Side-chain substitutions in a minibinder against a Streptococcus phage protein

The starting design was a 91-residue minibinder that laid its first two helices against the C-terminal half of a phage protein from Streptococcus. All structures, and the effect of each sequence change, were inferred from computational prediction rather than measured.

Target sequence: MHDSIENWEQAPKHAHSTMNNLLLKAVTDRNAKQLREERGGYNGIDSLTSDELEQYQAFEDMVIAMIGLNMSYQEIKAMAFRNKKTRQRSA

Starting design: SERKRDVRELIRILIRAVLRALRRAEARQFKRILRQAAVVFRAMRRLLGNEHELLDRLVDAVERAKELASPEDYETVKEYFDEELKAVLED

In silico complex, binder last:
Amino acid sequence: MHDSIENWEQAPKHAHSTMNNLLLKAVTDRNAKQLREERGGYNGIDSLTSDELEQYQAFEDMVIAMIGLNMSYQEIKAMAFRNKKTRQRSA
Amino acid sequence: SERKRDVRELIRILIRAVLRALRRAEARQFKRILRQAAVVFRAMRRLLGNEHELLDRLVDAVERAKELASPEDYETVKEYFDEELKAVLED
């Protein structure tokens, strides 16, 4: 994700931490600070379960590609949370 | 259903972003943009945990557009991609 952010015309302020927290919130409903406080660890990512890590990596792949499509932060955020909401609904 | 409607809305947002990227791109960037679109659709399929006919059709359409397009034939690629995307969304 680091290289993708470097070429992103519409990157938000503090893009690396912003996008990391976006991914964590999309997967766990928590940011890195909350995960450290609740689960221990150093960066939040190190406390994820196997299922959560798999979802995090899938979201990361998607976000990297969306950045490559020159989507805005707001568009990517909306997609991540709409996808999360859809995953949580019963079919 | 609400889930099916939510998935279509996600797809619509992504199609708009892909078309916007293609419209702004030079011909040599088209295969990259289509590759990134395929990554997004595949990641979304993984994250939703269900096989979705619409997402499968989009991935197939993107892969066929990549094989048919030459870097210098923007209008042919765009027309092919637009037709496949319309077919997916008409449902």

On the binder's first helix, Leu10, Ile13 and Leu14 gathered around the target's Met79, and Ala17 met its Met71. Binder Glu2 and Asp6 formed salt bridges with target Arg89, and binder Arg20 formed one with target Glu75. On the second helix, Gln36, Val39, Val40, Ala43 and Leu47 covered a largely nonpolar target surface running from Gln55 to Leu69, while Arg46 paired with the target's Asp61. Each variant was made from, and compared with, the current lead, which was initially this design.

The substitution R3L was predicted to impair binding. The binder's Arg3 had donated a hydrogen bond to the backbone of Arg89 and rested against Ala91, both in the target's terminal loop. Leucine, which has no side-chain donor, lay against Thr86 and Ser90 instead. This polar end of the target may be better served by a long, charged side chain than by a hydrophobic one.

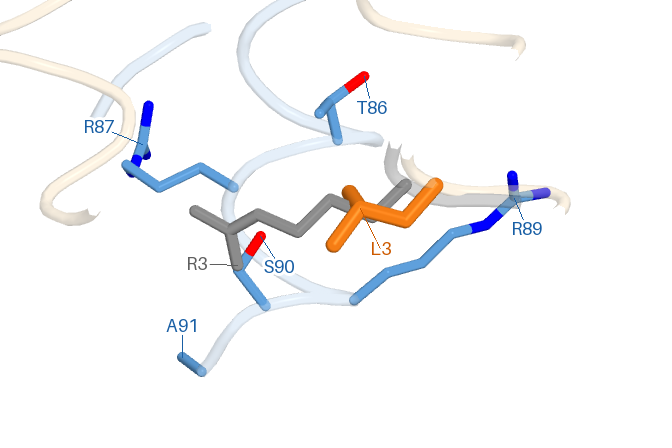
R3L is shown near target Thr86, Arg89, Ser90 and Ala91, with the old side chain in gray, the new one in orange and target residues in blue. The close-ups each come from a single predicted structure, whose polar contacts are dashed; the discussion ignores those that don't recur across predictions.

The variant D6N+A37W+V39M was predicted to bind far more weakly. The binder could not be placed reliably on the target, so its new contacts could not be read. It had given up the charge with which Asp6 paired with target Arg89, and had larger side chains beside target Leu69 and Ala65. Lost charge or crowding could have contributed, but no single substitution could be blamed.

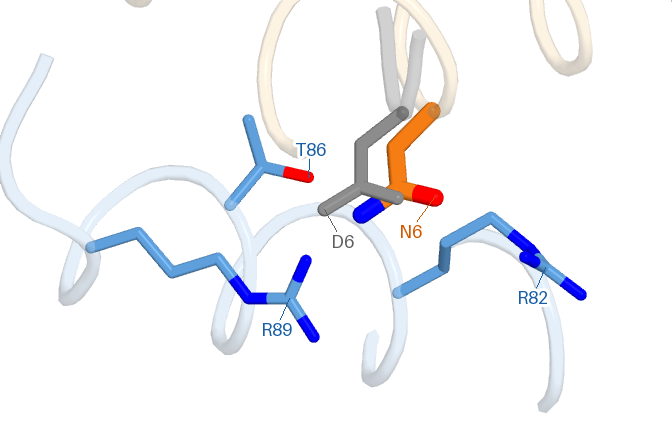
D6N is shown with target Arg82, Thr86 and Arg89, with the variant superposed on the earlier design's pose.

Combining E9Q+R20S+R46K was predicted to be deleterious. Gln9 only grazed target Arg82, Ser20 lost the salt bridge to target Glu75, and Lys46, although still positive, kept hold of neither Ala58 nor Asp61. Binder Glu2 and Arg3 also let go of the target's terminal loop. The combined loss of polar anchors probably outweighed new contacts with target Met71 and Leu69.

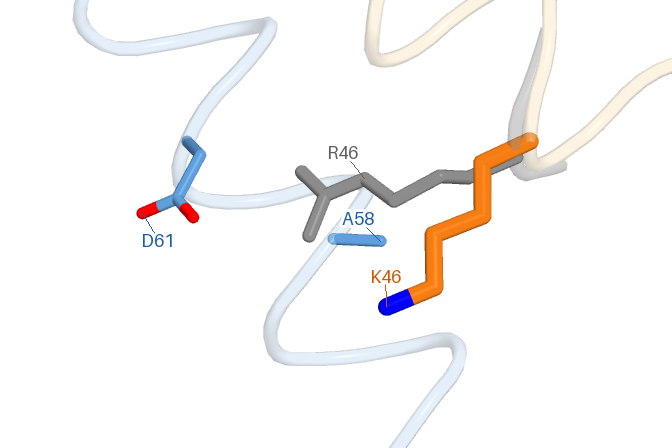
R46K is shown beside target Ala58 and Asp61.

Q36N was predicted to be neutral. Asparagine, one methylene shorter than glutamine, preserved the contacts with target Ala65, Gly68 and Leu69 and added a hydrogen bond to the Gly68 backbone. The extra bond brought no evident gain, perhaps because an exposed backbone group can bond about as well to water.

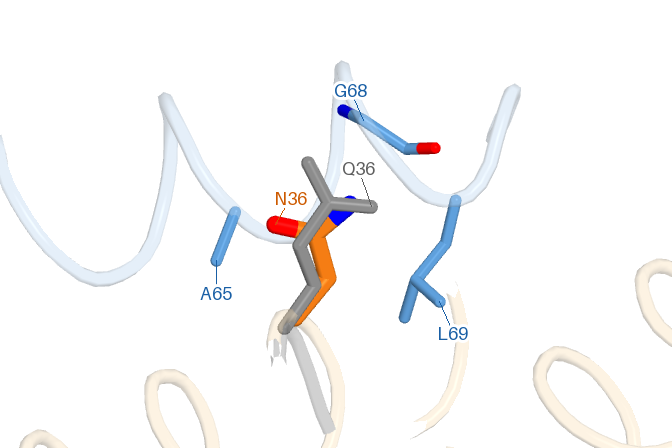
Q36N is shown with target Ala65, Gly68 and Leu69.

With R46Y, predicted binding was essentially unchanged. Tyrosine gave up the salt bridge to target Asp61 but stayed against Ala58 and made a hydrogen bond to Glu54, so one polar interaction apparently substituted for another. Binder Arg3 also lost its bond to the target's Arg89 backbone, suggesting that this bond alone did not explain the cost of R3L.

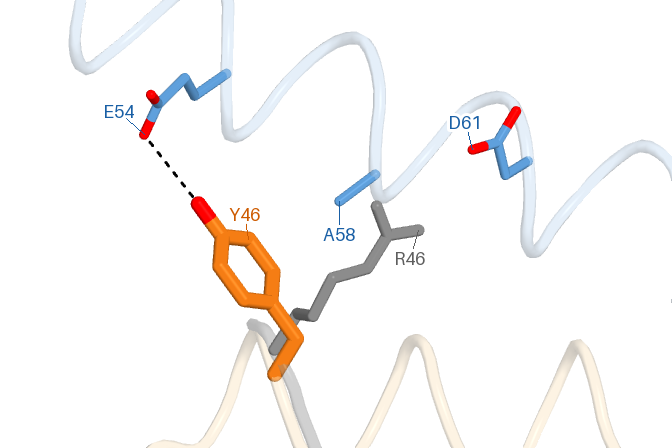
R46Y is shown with target Glu54, Ala58 and Asp61.

The variant R3L+R32L+V39I was predicted to bind more weakly. Leu3 again left the target's terminal loop, settling on Thr86. Leu32 could not replace the hydrogen bond from Arg32 to the target's Gly68 backbone, while Ile39 met target Ala65 as valine had. Since R3L had been unfavorable alone, the other two substitutions need not have added to the loss.

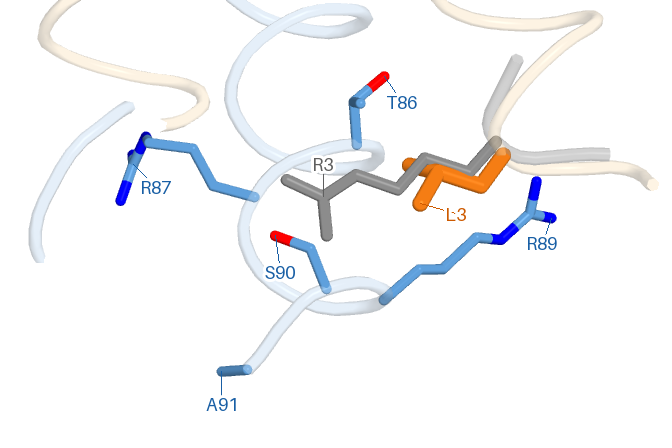
R3L is shown alongside target Thr86, Arg87, Arg89, Ser90 and Ala91.

V18Y was predicted to be severely harmful. Valine on the binder's first helix had only brushed target Leu69, and tyrosine made fuller contact with it. Elsewhere, target Met66 exchanged binder Val40 for Leu14, and binder Arg3 left the terminal loop. These shifts did not account for so large a loss, although the ring may have been too bulky to fit without disturbing the helices.

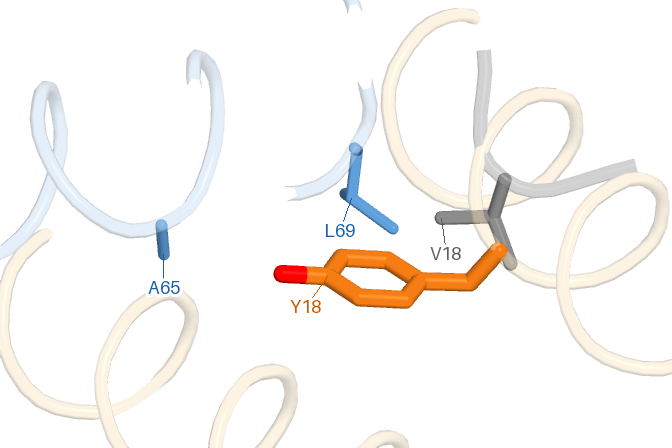
V18Y is shown near target Ala65 and Leu69.

A37F, on the second helix, was predicted to be harmless. Phenylalanine lay against target Leu69, which alanine had scarcely reached. However, binder Leu10 parted from target Met79, Ala17 from Met71, and Arg3 from the Arg89 backbone. The ring was therefore accommodated, but any gain may have been offset along the first helix.

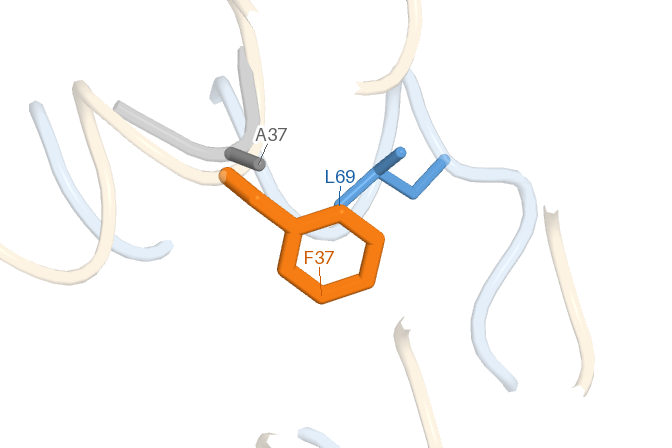
A37F is shown next to target Leu69.

Together, V18L+Q36K+L47S were predicted to impair binding. Leu18 remained at the margin of target Leu69, and Lys36 kept Gly68 and Leu69 but lost Ala65. The greatest local change was at binder position 47, where leucine had lain among target Gln55, Ala58, Phe59, Met62 and Asn83, and serine offered only a hydrogen bond to Asn83. Uncovering this largely nonpolar site was a plausible cause, though it was not tested separately.

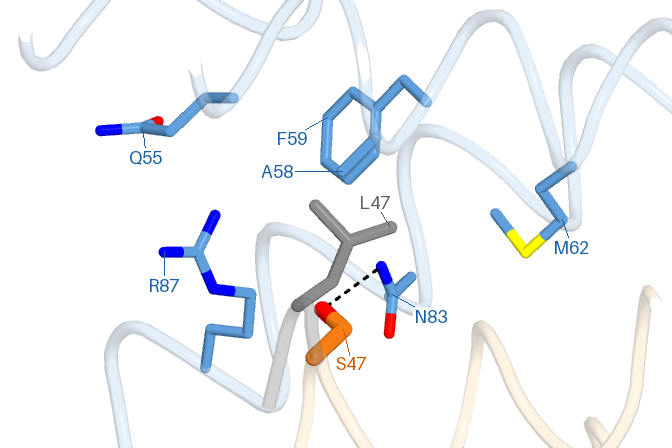
L47S is shown with target Gln55, Ala58, Phe59, Met62, Asn83 and Arg87.

Weaker binding was also predicted for R3L+I33V+L48F. Leu3 again rested on target Thr86, Val33 stayed as peripheral to target Leu69 as isoleucine had been, and Phe48 touched Asn83 where leucine had touched Thr86. Binder Ile13 and Leu14 both lost target Met79. That loosening may have mattered, but it could not be separated from the effect of R3L.

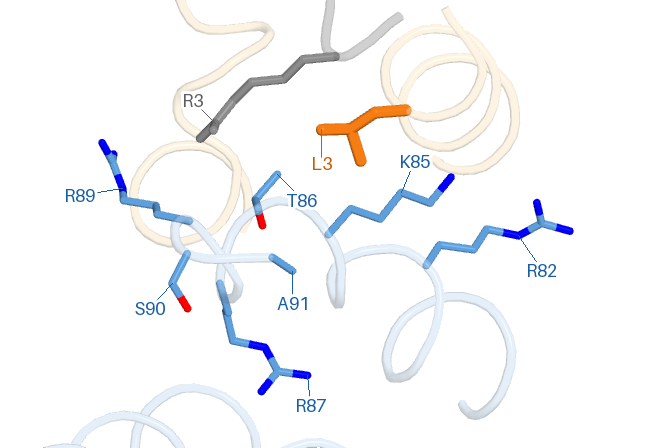
R3L is shown with target Arg82 and the stretch from Lys85 to Ala91.

Shortening a first-helix side chain with I13V was predicted to be neutral. Valine retained the contact with target Met79, so the additional carbon of isoleucine appeared dispensable. The starting design remained the current lead.

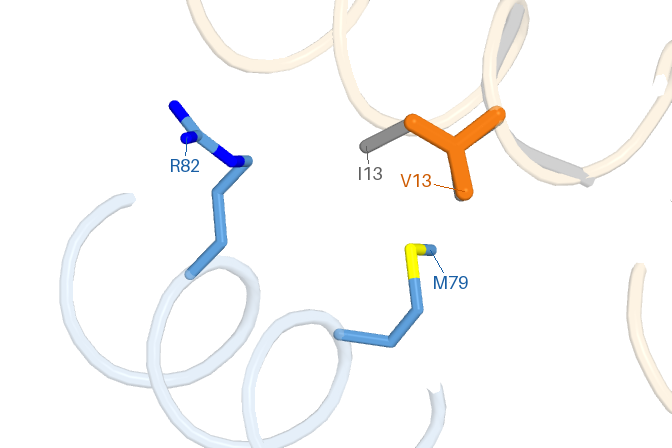
I13V is shown with target Met79 and Arg82.

The variant L10M+Q36N+D91Q was predicted to bind more tightly and became the current lead. Met10 kept leucine's contacts with target Met79, Arg82 and Asn83 and extended to Thr86, as a longer, unbranched side chain can. Asn36 again bonded to the target's Gly68 backbone, while binder position 91 stayed clear of the target. Binder Leu14 and Val18 gained contacts with target Met71 and Leu69, respectively. Because Q36N had been neutral alone, L10M was a plausible contributor, but the gain could be assigned only to the combination.

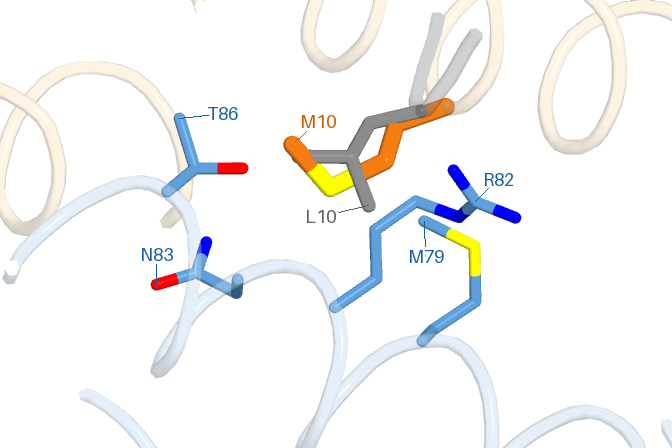
L10M is shown with target Met79, Arg82, Asn83 and Thr86.

Added to this new lead, A21L was predicted to be deleterious. Alanine had just skimmed target Leu69, whereas leucine lay against both Leu69 and Asn70. Further along the same binder helix, Met10 and Arg3 lost their interactions with target Thr86. Extra bulk at one end may thus have shifted the helix at the other.

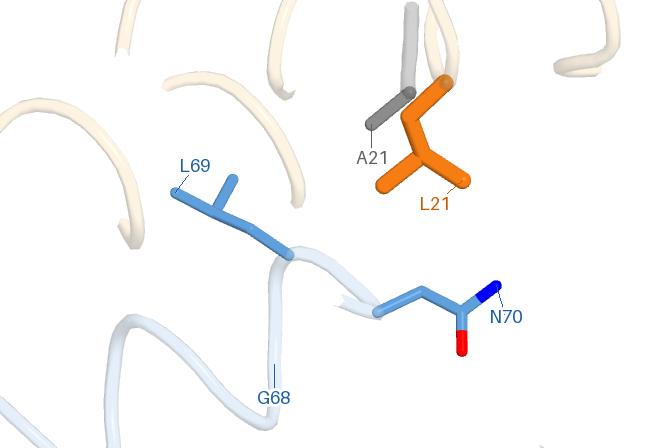
A21L is shown beside target Gly68, Leu69 and Asn70.

V39S was predicted to improve binding, and this variant became the current lead. Valine had rested on target Ala65, which serine only grazed. Binder Ala43 gained contact with target Asp61, while Val40 lost Met66. The contacts did not clearly explain the improvement, but a small, polar side chain may have let the second helix settle closer to Asp61.

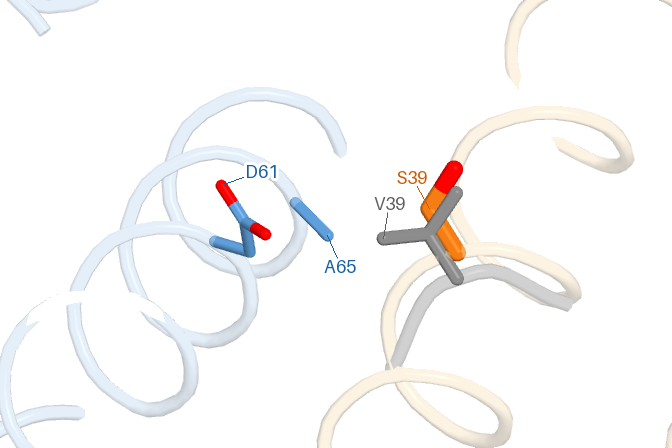
V39S is shown with target Asp61 and Ala65.

The combination E2R+D6N+I11A was predicted to be harmful. Binder Glu2 and Asp6 had both formed salt bridges with target Arg89. Arg2, now of the same charge as that residue, made no lasting contact, and Asn6 hydrogen-bonded to target Thr86 instead. Position 11 lay outside the interface before and after. Loss of the acidic pair was the likeliest explanation, although I11A could have loosened the binder's own fold.

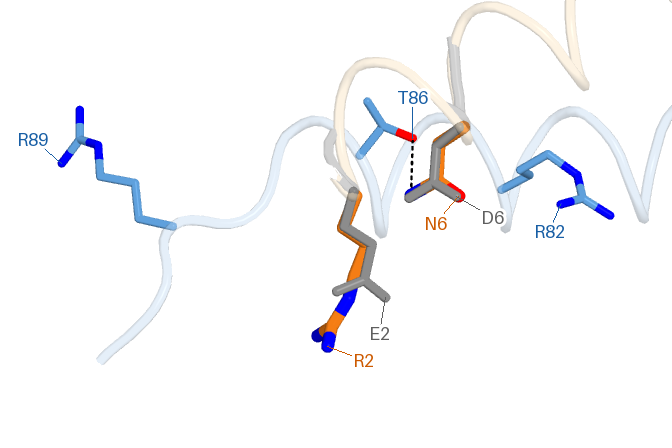
D6N and E2R are shown with target Arg82, Thr86 and Arg89.

N50R was predicted to make little difference to binding. Asparagine in this binder loop had no persistent contact with the target, and arginine reached only the edge of its Ser90, probably too fleetingly to matter.

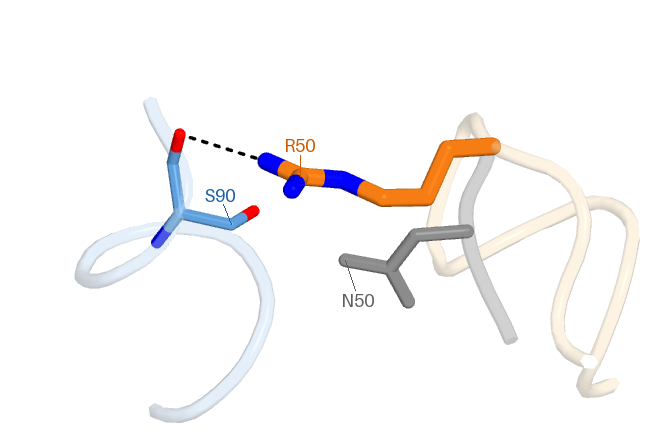
N50R is shown near target Ser90.

The variant E2Q+R20A+A21L was predicted to bind more weakly. Gln2 stayed against target Arg89 but could not form a salt bridge, Ala20 lost the one to target Glu75, and Leu21 again met Leu69 and Asn70. New contacts from the second helix to target Met66 and Arg87 did not compensate. A21L had already been unfavorable alone, so the cost of the lost charges remained uncertain.

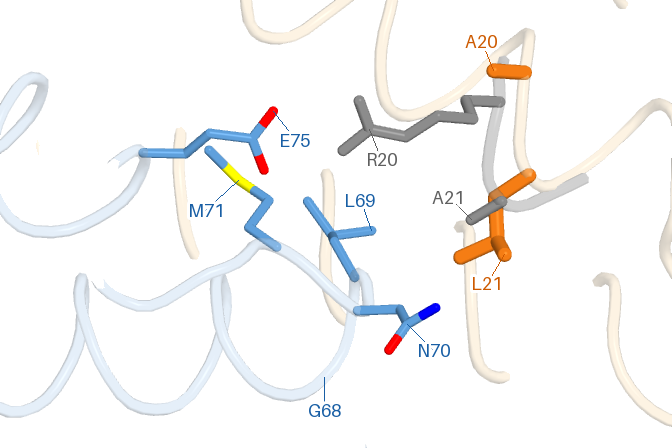
A21L and R20A are shown with target Gly68, Leu69, Asn70, Met71 and Glu75.

The best design overall carried L10M+Q36N+V39S+D91Q. It was predicted to bind more tightly than the starting design, and its interface was modelled with confidence.

Final design: SERKRDVREMIRILIRAVLRALRRAEARQFKRILRNAASVFRAMRRLLGNEHELLDRLVDAVERAKELASPEDYETVKEYFDEELKAVLEQ

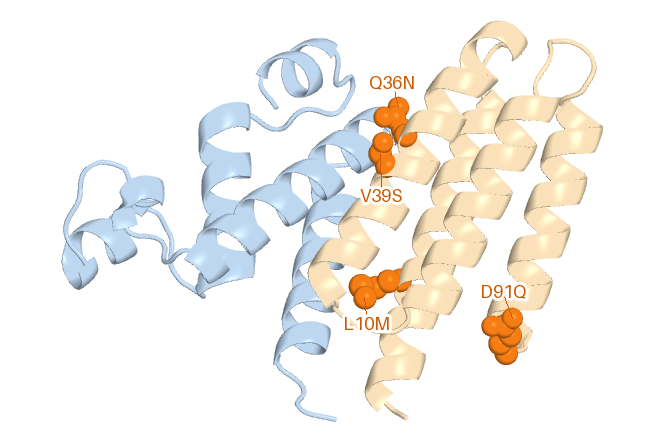
The final complex is shown with the target in pale blue, the binder in pale orange and the side chains that differ from the starting design as orange spheres.

Taken together, the predictions favored a nonpolar center flanked by complementary charges. On the binder's first helix, this meant aliphatic side chains at positions 10, 13 and 14 around target Met79, with methionine at 10 in the best design and either isoleucine or valine at 13. On the second, Val40, Ala43 and Met44 covered target Met62, and Leu47 lay against Ala58 and Phe59. Position 39 did best with serine, position 36 accepted either amide beside target Gly68, and position 46 accepted arginine or tyrosine, each reaching a target acid.

At the edges, the predictions favored keeping arginine at binder position 3, acids at 2 and 6 facing target Arg89, and arginine at 20 facing target Glu75, although the evidence for these salt bridges came only from combined substitutions. The clearest changes to avoid were leucine at position 3, tyrosine at 18 and leucine at 21. Added bulk against target Leu69 was at best neutral in predicted binding, even where it increased contact.